Biochemist: The starting design is an antibody Fv against a Prevotella protein containing an RNA polymerase sigma-70 region 4 domain.

Target: MDDLSKELQDFLISMGKDEKRFGERLTGYTRQIINMLYSTDAQILEEYYGLFGQEPHRLDDLAHRYKVSPEIMQQGIEACLRKIAVSPEWQQIKPLTKLKAIRIK

Starting design: VH: EVQLVESGGGLVQPGGSLRLSCAASGFTFIFYVMHWVRQAPGKGLEWVASINGLLGFTYYADSVKGRFTISADTSKNTAYLQMNSLRAEDTAVYYCARDDFDYQSVNAFGYWGQGTLVTVSS VL: DIQMTQSPSSLSASVGDRVTITCRASQSIFSLLAWYQQKPGKAPKLLIYSASNLASGVPSRFSGSRSGTDFTLTISSLQPEDFATYYCQQQFRDKHTFGQGTKVEIK

Predicted starting complex, target first:
Amino acid sequence: MDDLSKELQDFLISMGKDEKRFGERLTGYTRQIINMLYSTDAQILEEYYGLFGQEPHRLDDLAHRYKVSPEIMQQGIEACLRKIAVSPEWQQIKPLTKLKAIRIK
Amino acid sequence: EVQLVESGGGLVQPGGSLRLSCAASGFTFIFYVMHWVRQAPGKGLEWVASINGLLGFTYYADSVKGRFTISADTSKNTAYLQMNSLRAEDTAVYYCARDDFDYQSVNAFGYWGQGTLVTVSS
Amino acid sequence: DIQMTQSPSSLSASVGDRVTITCRASQSIFSLLAWYQQKPGKAPKLLIYSASNLASGVPSRFSGSRSGTDFTLTISSLQPEDFATYYCQQQFRDKHTFGQGTKVEIK
């Protein structure tokens, strides 16, 4: 996984763990950017990272549900991350995720 | 070199069926979304269907949903469009197309086949 | 569903003219818009992707821009080989709606 995709993944993991930390504006932008993808790709990302009020699903469970191997599901998720990570839409909001992520404590 | 070659067009009666093929070469088929786009005589372009080669998900225009099925055979590097319950308004040149992949994230159709004509007439 | 309203439906211009074609999306599609050129009897050719980026091998006289849901294709100095029909296409999510096309004719 390339550095841009890994950076996006770390943010999505953090959002899935504690969405309230990021506020409605940034959460809303994130939802809109994910919704640029095909609807099934967007749903897979939301399920895998536990976004927008749901629990994260394990890779094996997603792979089973969508009738693919875990390796193929992982490749699909990485392709979706790459598409978002290099998009101008994500690059424009990425600095906001870093300001929100800075903690004094 | 990326190439897409459509085949299977022809004359068919209303209510009939036809299967189109899109033979792909020069790329690893499963990493791309493949599309069918049609153009009725003297009319504009209309997106018809898409298939994700890796995960197999399919998407359809409302005008063909329930009648057409897009599929792929990755071992043959080929996409298919099964067209059932054909109507006169399905008469068109059918193009297959692939997403442009050369730099990330863009869903534009960078590669197109030559098209195959489907005529639905009594 | 997202509608793409393309204008004009046709235009006539002389070699060397600046030509502008517009598309409006019925809702936000971000920058997910492409422009295609199609000559009679041929498949479409990608000109512009992501609203403003030139596809490989496309002459620099072609450019694209976005203002909100309004998108513009510009040919800065029309050449004889630019006689064609031009289509915009949005690619937001699952459905990839085309505009109705603009036929560019040489006077």

How does it sit?

Structural biologist: Numbering sequentially along each chain, heavy-chain CDR-H2 lies against target Thr40, Ile44, Tyr66, Val68, Ile72 and Gln75. Light-chain CDR-L1 and CDR-L3 cover the target's helical Gln32, Asn35, Met36, Ser39 and Glu89, and both chains meet its loop residue Tyr38. All structures and binding effects here are computed estimates, untested by experiment.

Biochemist: Light-chain Phe30 rests against target Gln32, Met36 and Glu89. What does Phe30Lys do?

Structural biologist: It is predicted to be harmless, with no clear gain, so phenylalanine stays. Lysine keeps those contacts and hydrogen-bonds to Gln32. Its long hydrocarbon stem probably substitutes for the ring.

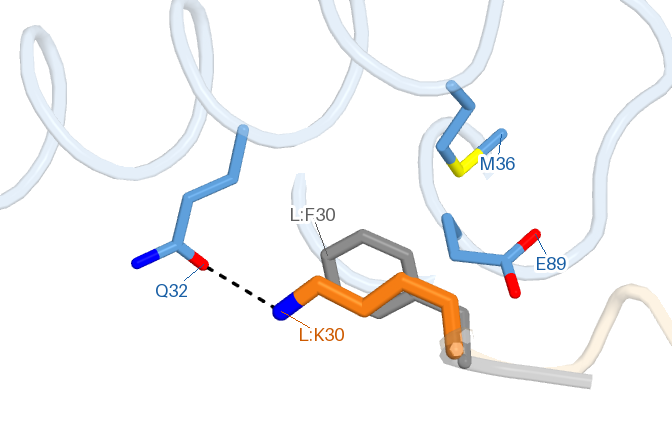
Light-chain Phe30Lys beside target Gln32, Met36 and Glu89, with the old side chain gray, the new orange and target residues blue. The close-ups each come from a single predicted structure, whose polar contacts are dashed; only those that persist from model to model count as bonds in the text.

Biochemist: Take light-chain Phe30Leu with heavy-chain Leu54Ile, Tyr59Ile and Asp99Ser. Leu54 touches target Ile72 and Gln75, Tyr59 touches Tyr38 and hydrogen-bonds to Thr40, and Asp99 has no steady partner.

Structural biologist: Together they are predicted to be harmful. Light-chain Leu30 reaches only Glu89, heavy-chain Ile54 loses Ile72, and Ile59 cannot make the Thr40 bond. Any of these losses could contribute.

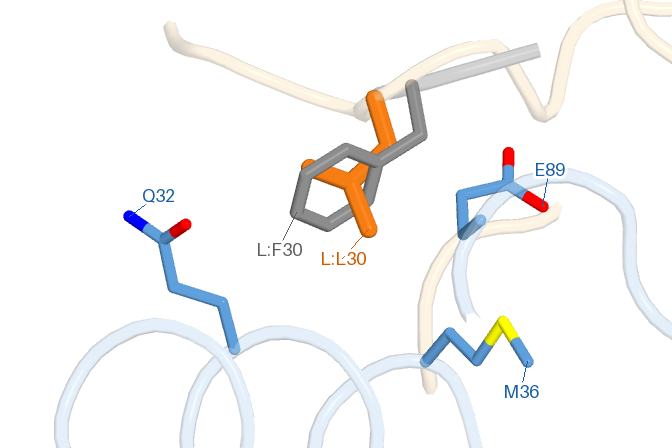
Light-chain Phe30Leu with target Gln32, Met36 and Glu89.

Biochemist: What about heavy-chain Asn52Tyr, Phe57Met and Tyr59Met with light-chain Ser31Thr? Asn52 grazes target Asp41, Phe57 lies against Thr40, Ile44 and Tyr66, and Ser31 hydrogen-bonds to Glu89.

Structural biologist: This mutant is predicted to be very harmful. No reliable binding arrangement emerges, so its contacts cannot be read. Losing two CDR-H2 rings while adding bulk nearby may disrupt the fit.

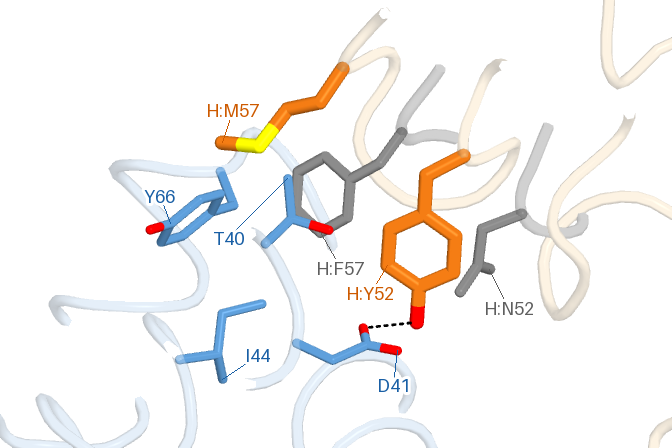
Heavy-chain Phe57Met and Asn52Tyr with target Thr40, Asp41, Ile44 and Tyr66.

Biochemist: And light-chain Phe30Val alone, replacing the ring against target Gln32, Met36 and Glu89?

Structural biologist: The change is predicted to be harmful. Valine keeps Gln32 and Glu89 but misses Met36, as leucine did. Phenylalanine and lysine both reach that methionine, suggesting that length matters here.

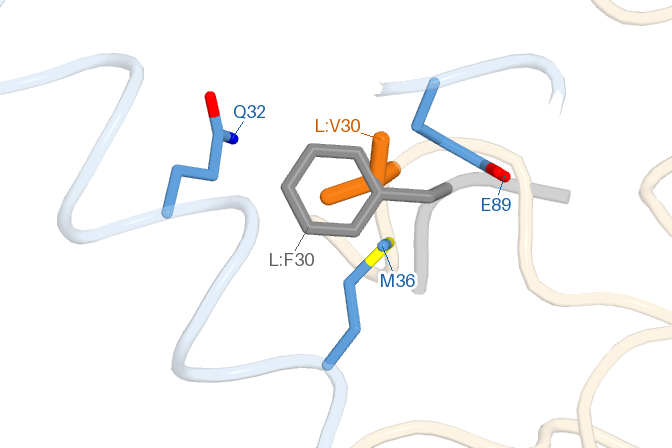
Light-chain Phe30Val with target Gln32, Met36 and Glu89.

Biochemist: Consider heavy-chain Phe57Tyr and Tyr59Ile with light-chain Arg93Ser and His96Asp. In CDR-L3, Arg93 hydrogen-bonds to target Asn35 and the Met36 backbone, while His96 touches Tyr38.

Structural biologist: The set is predicted to be harmful. Heavy-chain Tyr57 hydrogen-bonds to Asp41 but leaves Ile44 and Tyr66, and Ile59 loses Thr40. Light-chain Asp96 bonds to Tyr38, while Ser93 gives up the arginine's bonds. The new polar contacts apparently cannot repay the losses.

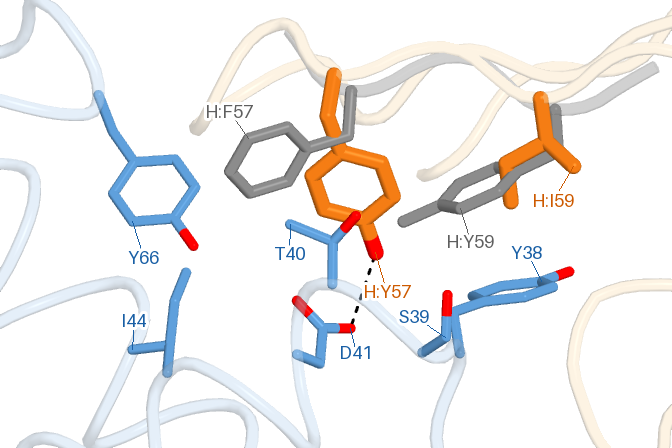
Heavy-chain Phe57Tyr and Tyr59Ile with target Tyr38, Thr40, Asp41, Ile44 and Tyr66.

Biochemist: Heavy-chain Leu55, in CDR-H2, touches target Val68. How does Leu55Tyr fare?

Structural biologist: It is predicted to be helpful, and this mutant becomes the working design. Tyrosine keeps Val68 and adds Ile44 and Met73, although heavy-chain Leu54 loses Gln75. The broad ring probably buries more of this hydrophobic patch.

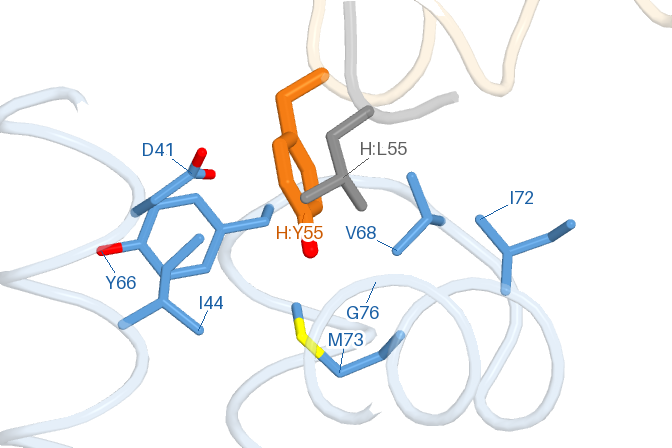
Heavy-chain Leu55Tyr with target Ile44, Val68 and Met73.

Biochemist: In CDR-H3, heavy-chain Ser105 just brushes target Lys83. What about Ser105Ile?

Structural biologist: That is predicted to be harmless but no better, so serine remains. Isoleucine finds no steady partner, presumably leaving its extra hydrophobic surface unused.

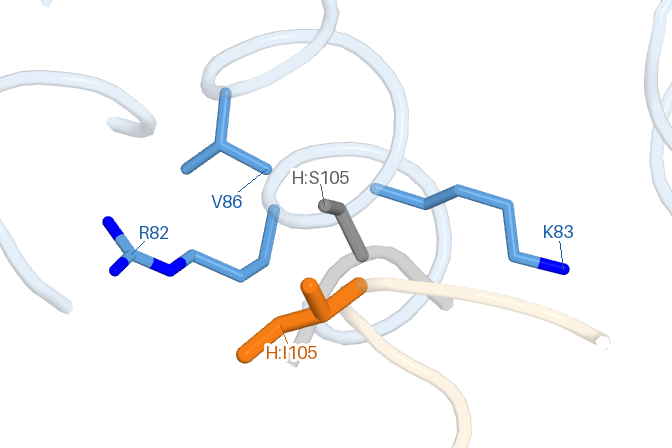
Heavy-chain Ser105Ile with target Arg82, Lys83 and Val86.

Biochemist: Suppose heavy-chain Tyr59Thr and Phe101Trp join light-chain Ser31Asn and Leu32Phe. Phe101 touches target Ala79 and Lys83, Leu32 touches Met36, and Ser31 bonds to Glu89.

Structural biologist: The combination is predicted to be severely harmful. The enlarged side chains keep their partners, but heavy-chain Thr59 loses steady contact, light-chain Asn31 only grazes Glu89, and light-chain Arg93 loses its backbone bond to Met36. Loosening both chains together may explain the drop.

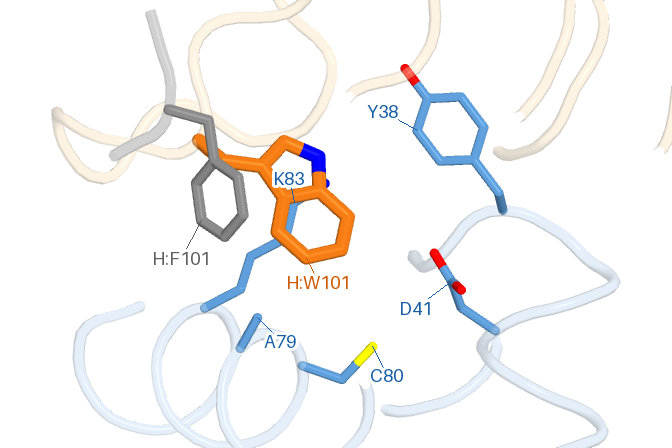
Heavy-chain Phe101Trp with target Ala79 and Lys83.

Biochemist: Now heavy-chain Asn52Glu, Tyr55Phe and Asn107Gly, with light-chain Ala55Gln. Tyr55 covers target Ile44, Val68 and Met73, Asn52 and Asn107 skim Asp41 and Lys83 respectively, and Ala55 has no steady contact.

Structural biologist: These are predicted to be helpful, and all four enter the working design. Heavy-chain Phe55 meets Asp41, Ile44, Met73 and Gly76, and Leu54 regains Gln75. The ring may sit better without its hydroxyl, though no mutation is isolated. The gain comes despite heavy-chain Glu52 approaching the like-charged Asp41 and Tyr59 losing its Thr40 bond.

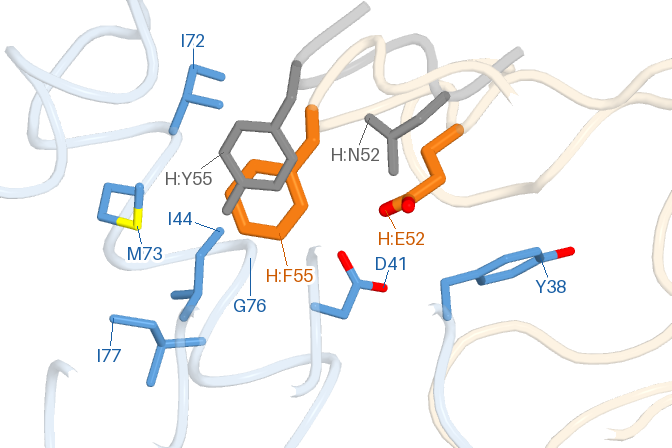
Heavy-chain Tyr55Phe and Asn52Glu with target Asp41, Ile44, Met73 and Gly76.

Biochemist: Heavy-chain Phe101 now has no steady target contact. What happens with Phe101Gly?

Structural biologist: It is predicted to be very harmful, even though glycine makes a backbone hydrogen bond to target Lys83. The contacts do not explain this well. The ring may support the shape of CDR-H3, which glycine would leave more flexible.

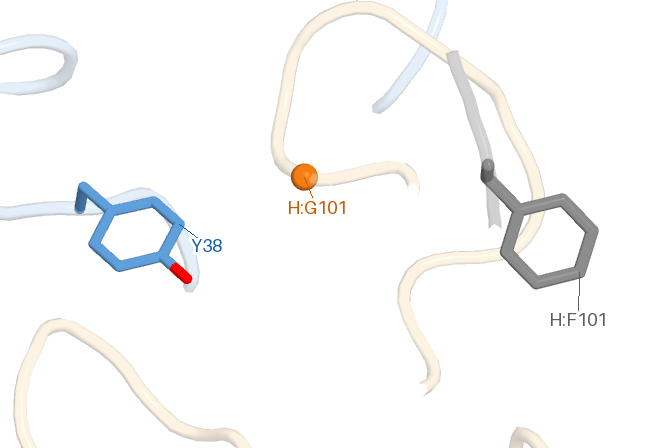
Heavy-chain Phe101Gly near target Tyr38, with the old binder laid onto the new pose.

Biochemist: Light-chain Gln91 only grazes target Met36. What does Gln91Asn change?

Structural biologist: Little: it is predicted to be harmless and is not adopted here. The shorter amide has no steady partner, and light-chain His96 trades packing against Tyr38 for a hydrogen bond to it. The lost contact was probably too slight to matter.

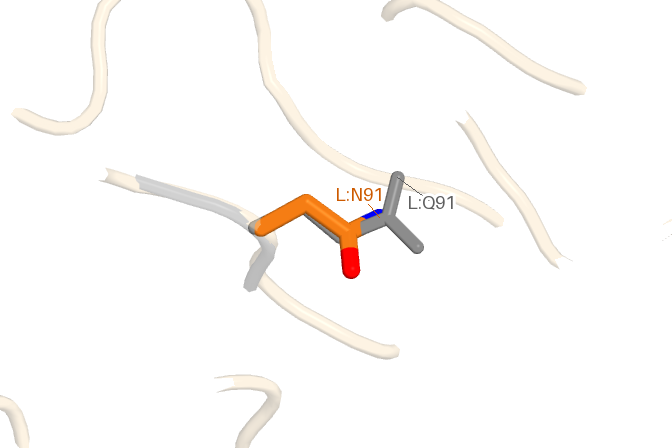
Light-chain Gln91Asn, with no target residue close enough to be drawn.

Biochemist: How about heavy-chain Phe57Gly and Tyr59Phe with light-chain Phe92Leu and Asp94Asn? Phe57 covers target Thr40, Ile44 and Tyr66, Tyr59 touches Tyr38, Phe92 touches Asn35 and Met36, and Asp94 hydrogen-bonds to Ser39.

Structural biologist: This mutant is predicted to be harmful. Heavy-chain Phe59 keeps Tyr38 and light-chain Asn94 keeps the Ser39 bonds. However, heavy-chain Gly57 leaves Ile44 and Tyr66, and light-chain Leu92 loses Asn35. The missing rings are plausible causes.

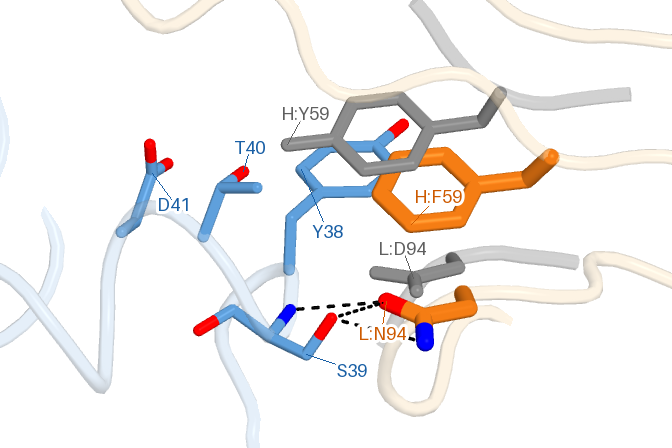
Light-chain Asp94Asn and heavy-chain Tyr59Phe with target Tyr38, Ser39 and Thr40.

Biochemist: Another mutant pairs light-chain Gln91Asn with heavy-chain Phe29Leu, Gln104Glu and Val106Gly. None of those heavy-chain residues steadily touches the target beforehand.

Structural biologist: The group is predicted to be helpful and is carried into the working design. Heavy-chain Glu104 reaches target Val86, while heavy-chain Glu52 gains contact with Tyr38 and light-chain His96 hydrogen-bonds to it. Gln91Asn alone made no difference, so the heavy-chain mutations likely contribute, perhaps by resettling CDR-H3.

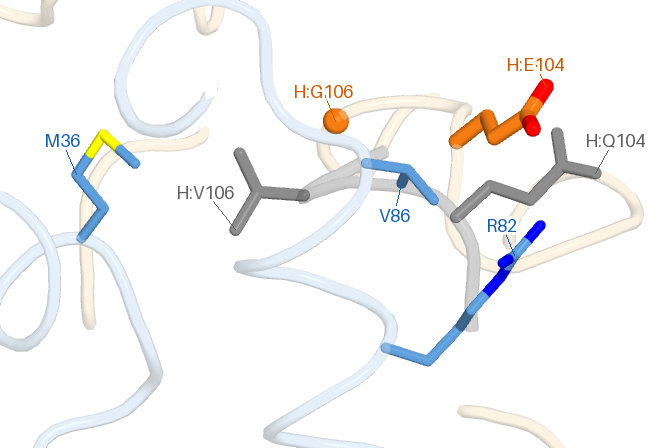
Heavy-chain Gln104Glu and Val106Gly with target Met36, Arg82 and Val86.

Biochemist: Heavy-chain Phe57 still lies against target Thr40, Ile44 and Tyr66. What of Phe57Trp alone?

Structural biologist: Tryptophan is predicted to be harmful. It touches the same residues, so the contacts offer no explanation. Possibly the larger ring fits this site less comfortably.

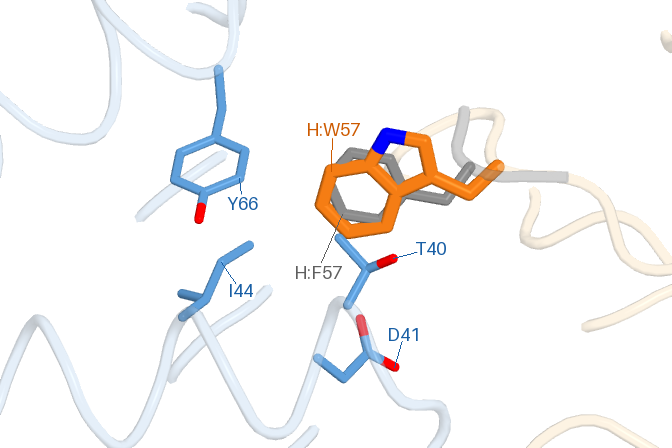
Heavy-chain Phe57Trp with target Thr40, Asp41, Ile44 and Tyr66.

Biochemist: Take heavy-chain Ser50Tyr, Leu54Arg and Glu104Arg with light-chain Ser31Gln. The old residues respectively graze target Tyr38, touch Gln75, touch Val86 and bond to Glu89.

Structural biologist: Together they are predicted to be harmful. Heavy-chain Arg54 spreads across Ile72, Gln75 and Gly76, and Tyr50 meets Tyr38, but Glu52 and Tyr59 lose that tyrosine. Heavy-chain Arg104 leaves Val86, and light-chain Gln31 keeps only the backbone bond to Glu89. The new contacts seem to come at the expense of established ones.

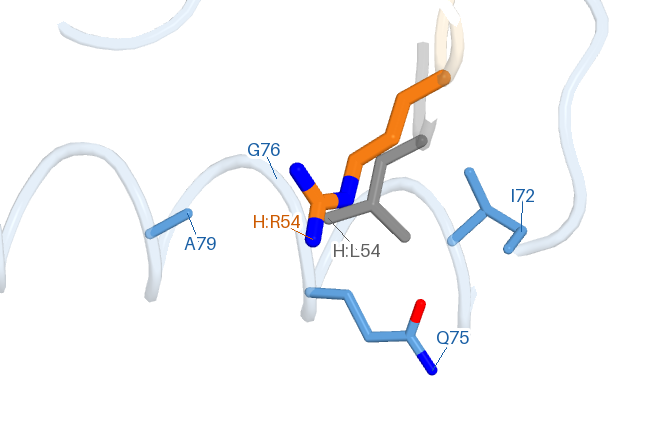
Heavy-chain Leu54Arg with target Ile72, Gln75, Gly76 and Ala79.

Biochemist: And heavy-chain Ile30Trp, Phe31Asn and Tyr59Lys with light-chain Ser31Asp? Ile30 brushes target Ile72, Phe31 has no steady partner, Tyr59 touches Tyr38, and Ser31 bonds to Glu89.

Structural biologist: This set is predicted to be strongly harmful, and the antibody shifts on the target. Heavy-chain Lys59 keeps Tyr38 and bonds to Thr40, but light-chain Asp31 loses Glu89, and light-chain Phe30 leaves Met36 and Glu89. Repulsion between aspartate and Glu89 could contribute.

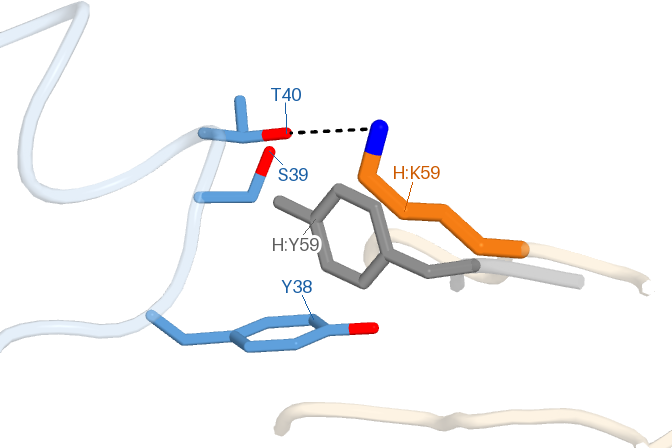
Heavy-chain Tyr59Lys with target Tyr38, Ser39 and Thr40, the old binder laid onto the new pose.

Biochemist: What about heavy-chain Phe55Thr and Glu104Tyr with light-chain Ser31Lys and Leu32Ala? Phe55 covers target Asp41, Ile44, Met73 and Gly76, while the others contact Val86, Glu89 and Met36 respectively.

Structural biologist: The mutant is predicted to be harmless, without a gain, so the working design stands. Most of those contacts fade, which leaves the result poorly explained. Heavy-chain Phe57 gains Val68 and Tyr59 regains its Thr40 bond, perhaps compensating, and light-chain Lys31 at least complements Glu89's charge.

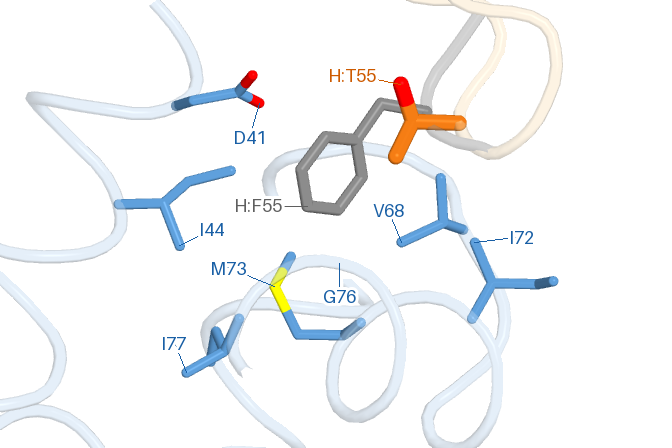
Heavy-chain Phe55Thr with target Ile44, Val68, Ile72 and Met73.

Biochemist: Which design comes out best?

Structural biologist: The one carrying heavy-chain Phe29Leu, Asn52Glu, Leu55Phe, Gln104Glu, Val106Gly and Asn107Gly with light-chain Ala55Gln and Gln91Asn. It is predicted to bind far better than the start, with a confidently modeled interface.

Final design: VH: EVQLVESGGGLVQPGGSLRLSCAASGFTLIFYVMHWVRQAPGKGLEWVASIEGLFGFTYYADSVKGRFTISADTSKNTAYLQMNSLRAEDTAVYYCARDDFDYESGGAFGYWGQGTLVTVSS VL: DIQMTQSPSSLSASVGDRVTITCRASQSIFSLLAWYQQKPGKAPKLLIYSASNLQSGVPSRFSGSRSGTDFTLTISSLQPEDFATYYCQQNFRDKHTFGQGTKVEIK

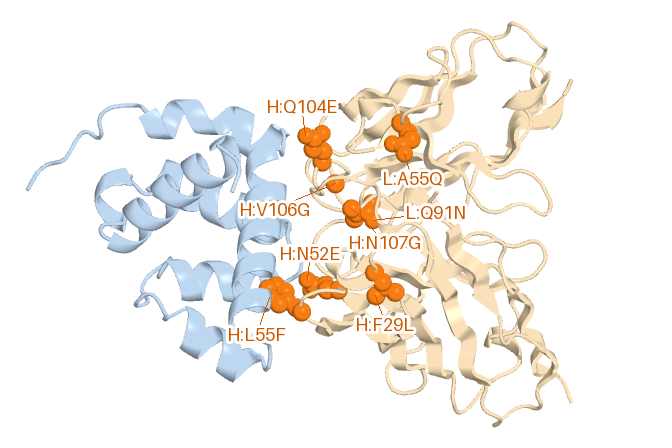
The whole final complex, with the target pale blue, the binder pale orange and side chains that differ from the start as orange spheres.

Biochemist: So what does this target want from a binder?

Structural biologist: The predictions favor aromatic rings on its hydrophobic surface: phenylalanine at heavy-chain 57 against Ile44 and Tyr66, and a ring at heavy-chain 55 against Ile44 and Met73, though threonine is tolerated there in one combination. Target Tyr38 sits among heavy-chain Val33, Glu52 and Tyr59 and light-chain His96. Every mutant replacing Tyr59 fares worse, although each carries other mutations. Heavy-chain Tyr103 and Glu104 cover the helix from target Ala79 to Val86.

On the light chain, they favor a side chain at 30 long enough to reach target Met36, such as phenylalanine or lysine. The best design also keeps light-chain Phe92 and Arg93 against Asn35 and Met36, with hydrogen bonds from Asp94 to target Ser39 and from Ser31 to target Glu89.

They argue against valine at light-chain 30, tryptophan at heavy-chain 57 and, more tentatively, an acidic residue facing Glu89. Above all, they disfavor glycine at heavy-chain 101, where the ring appears to matter even without steadily touching the target.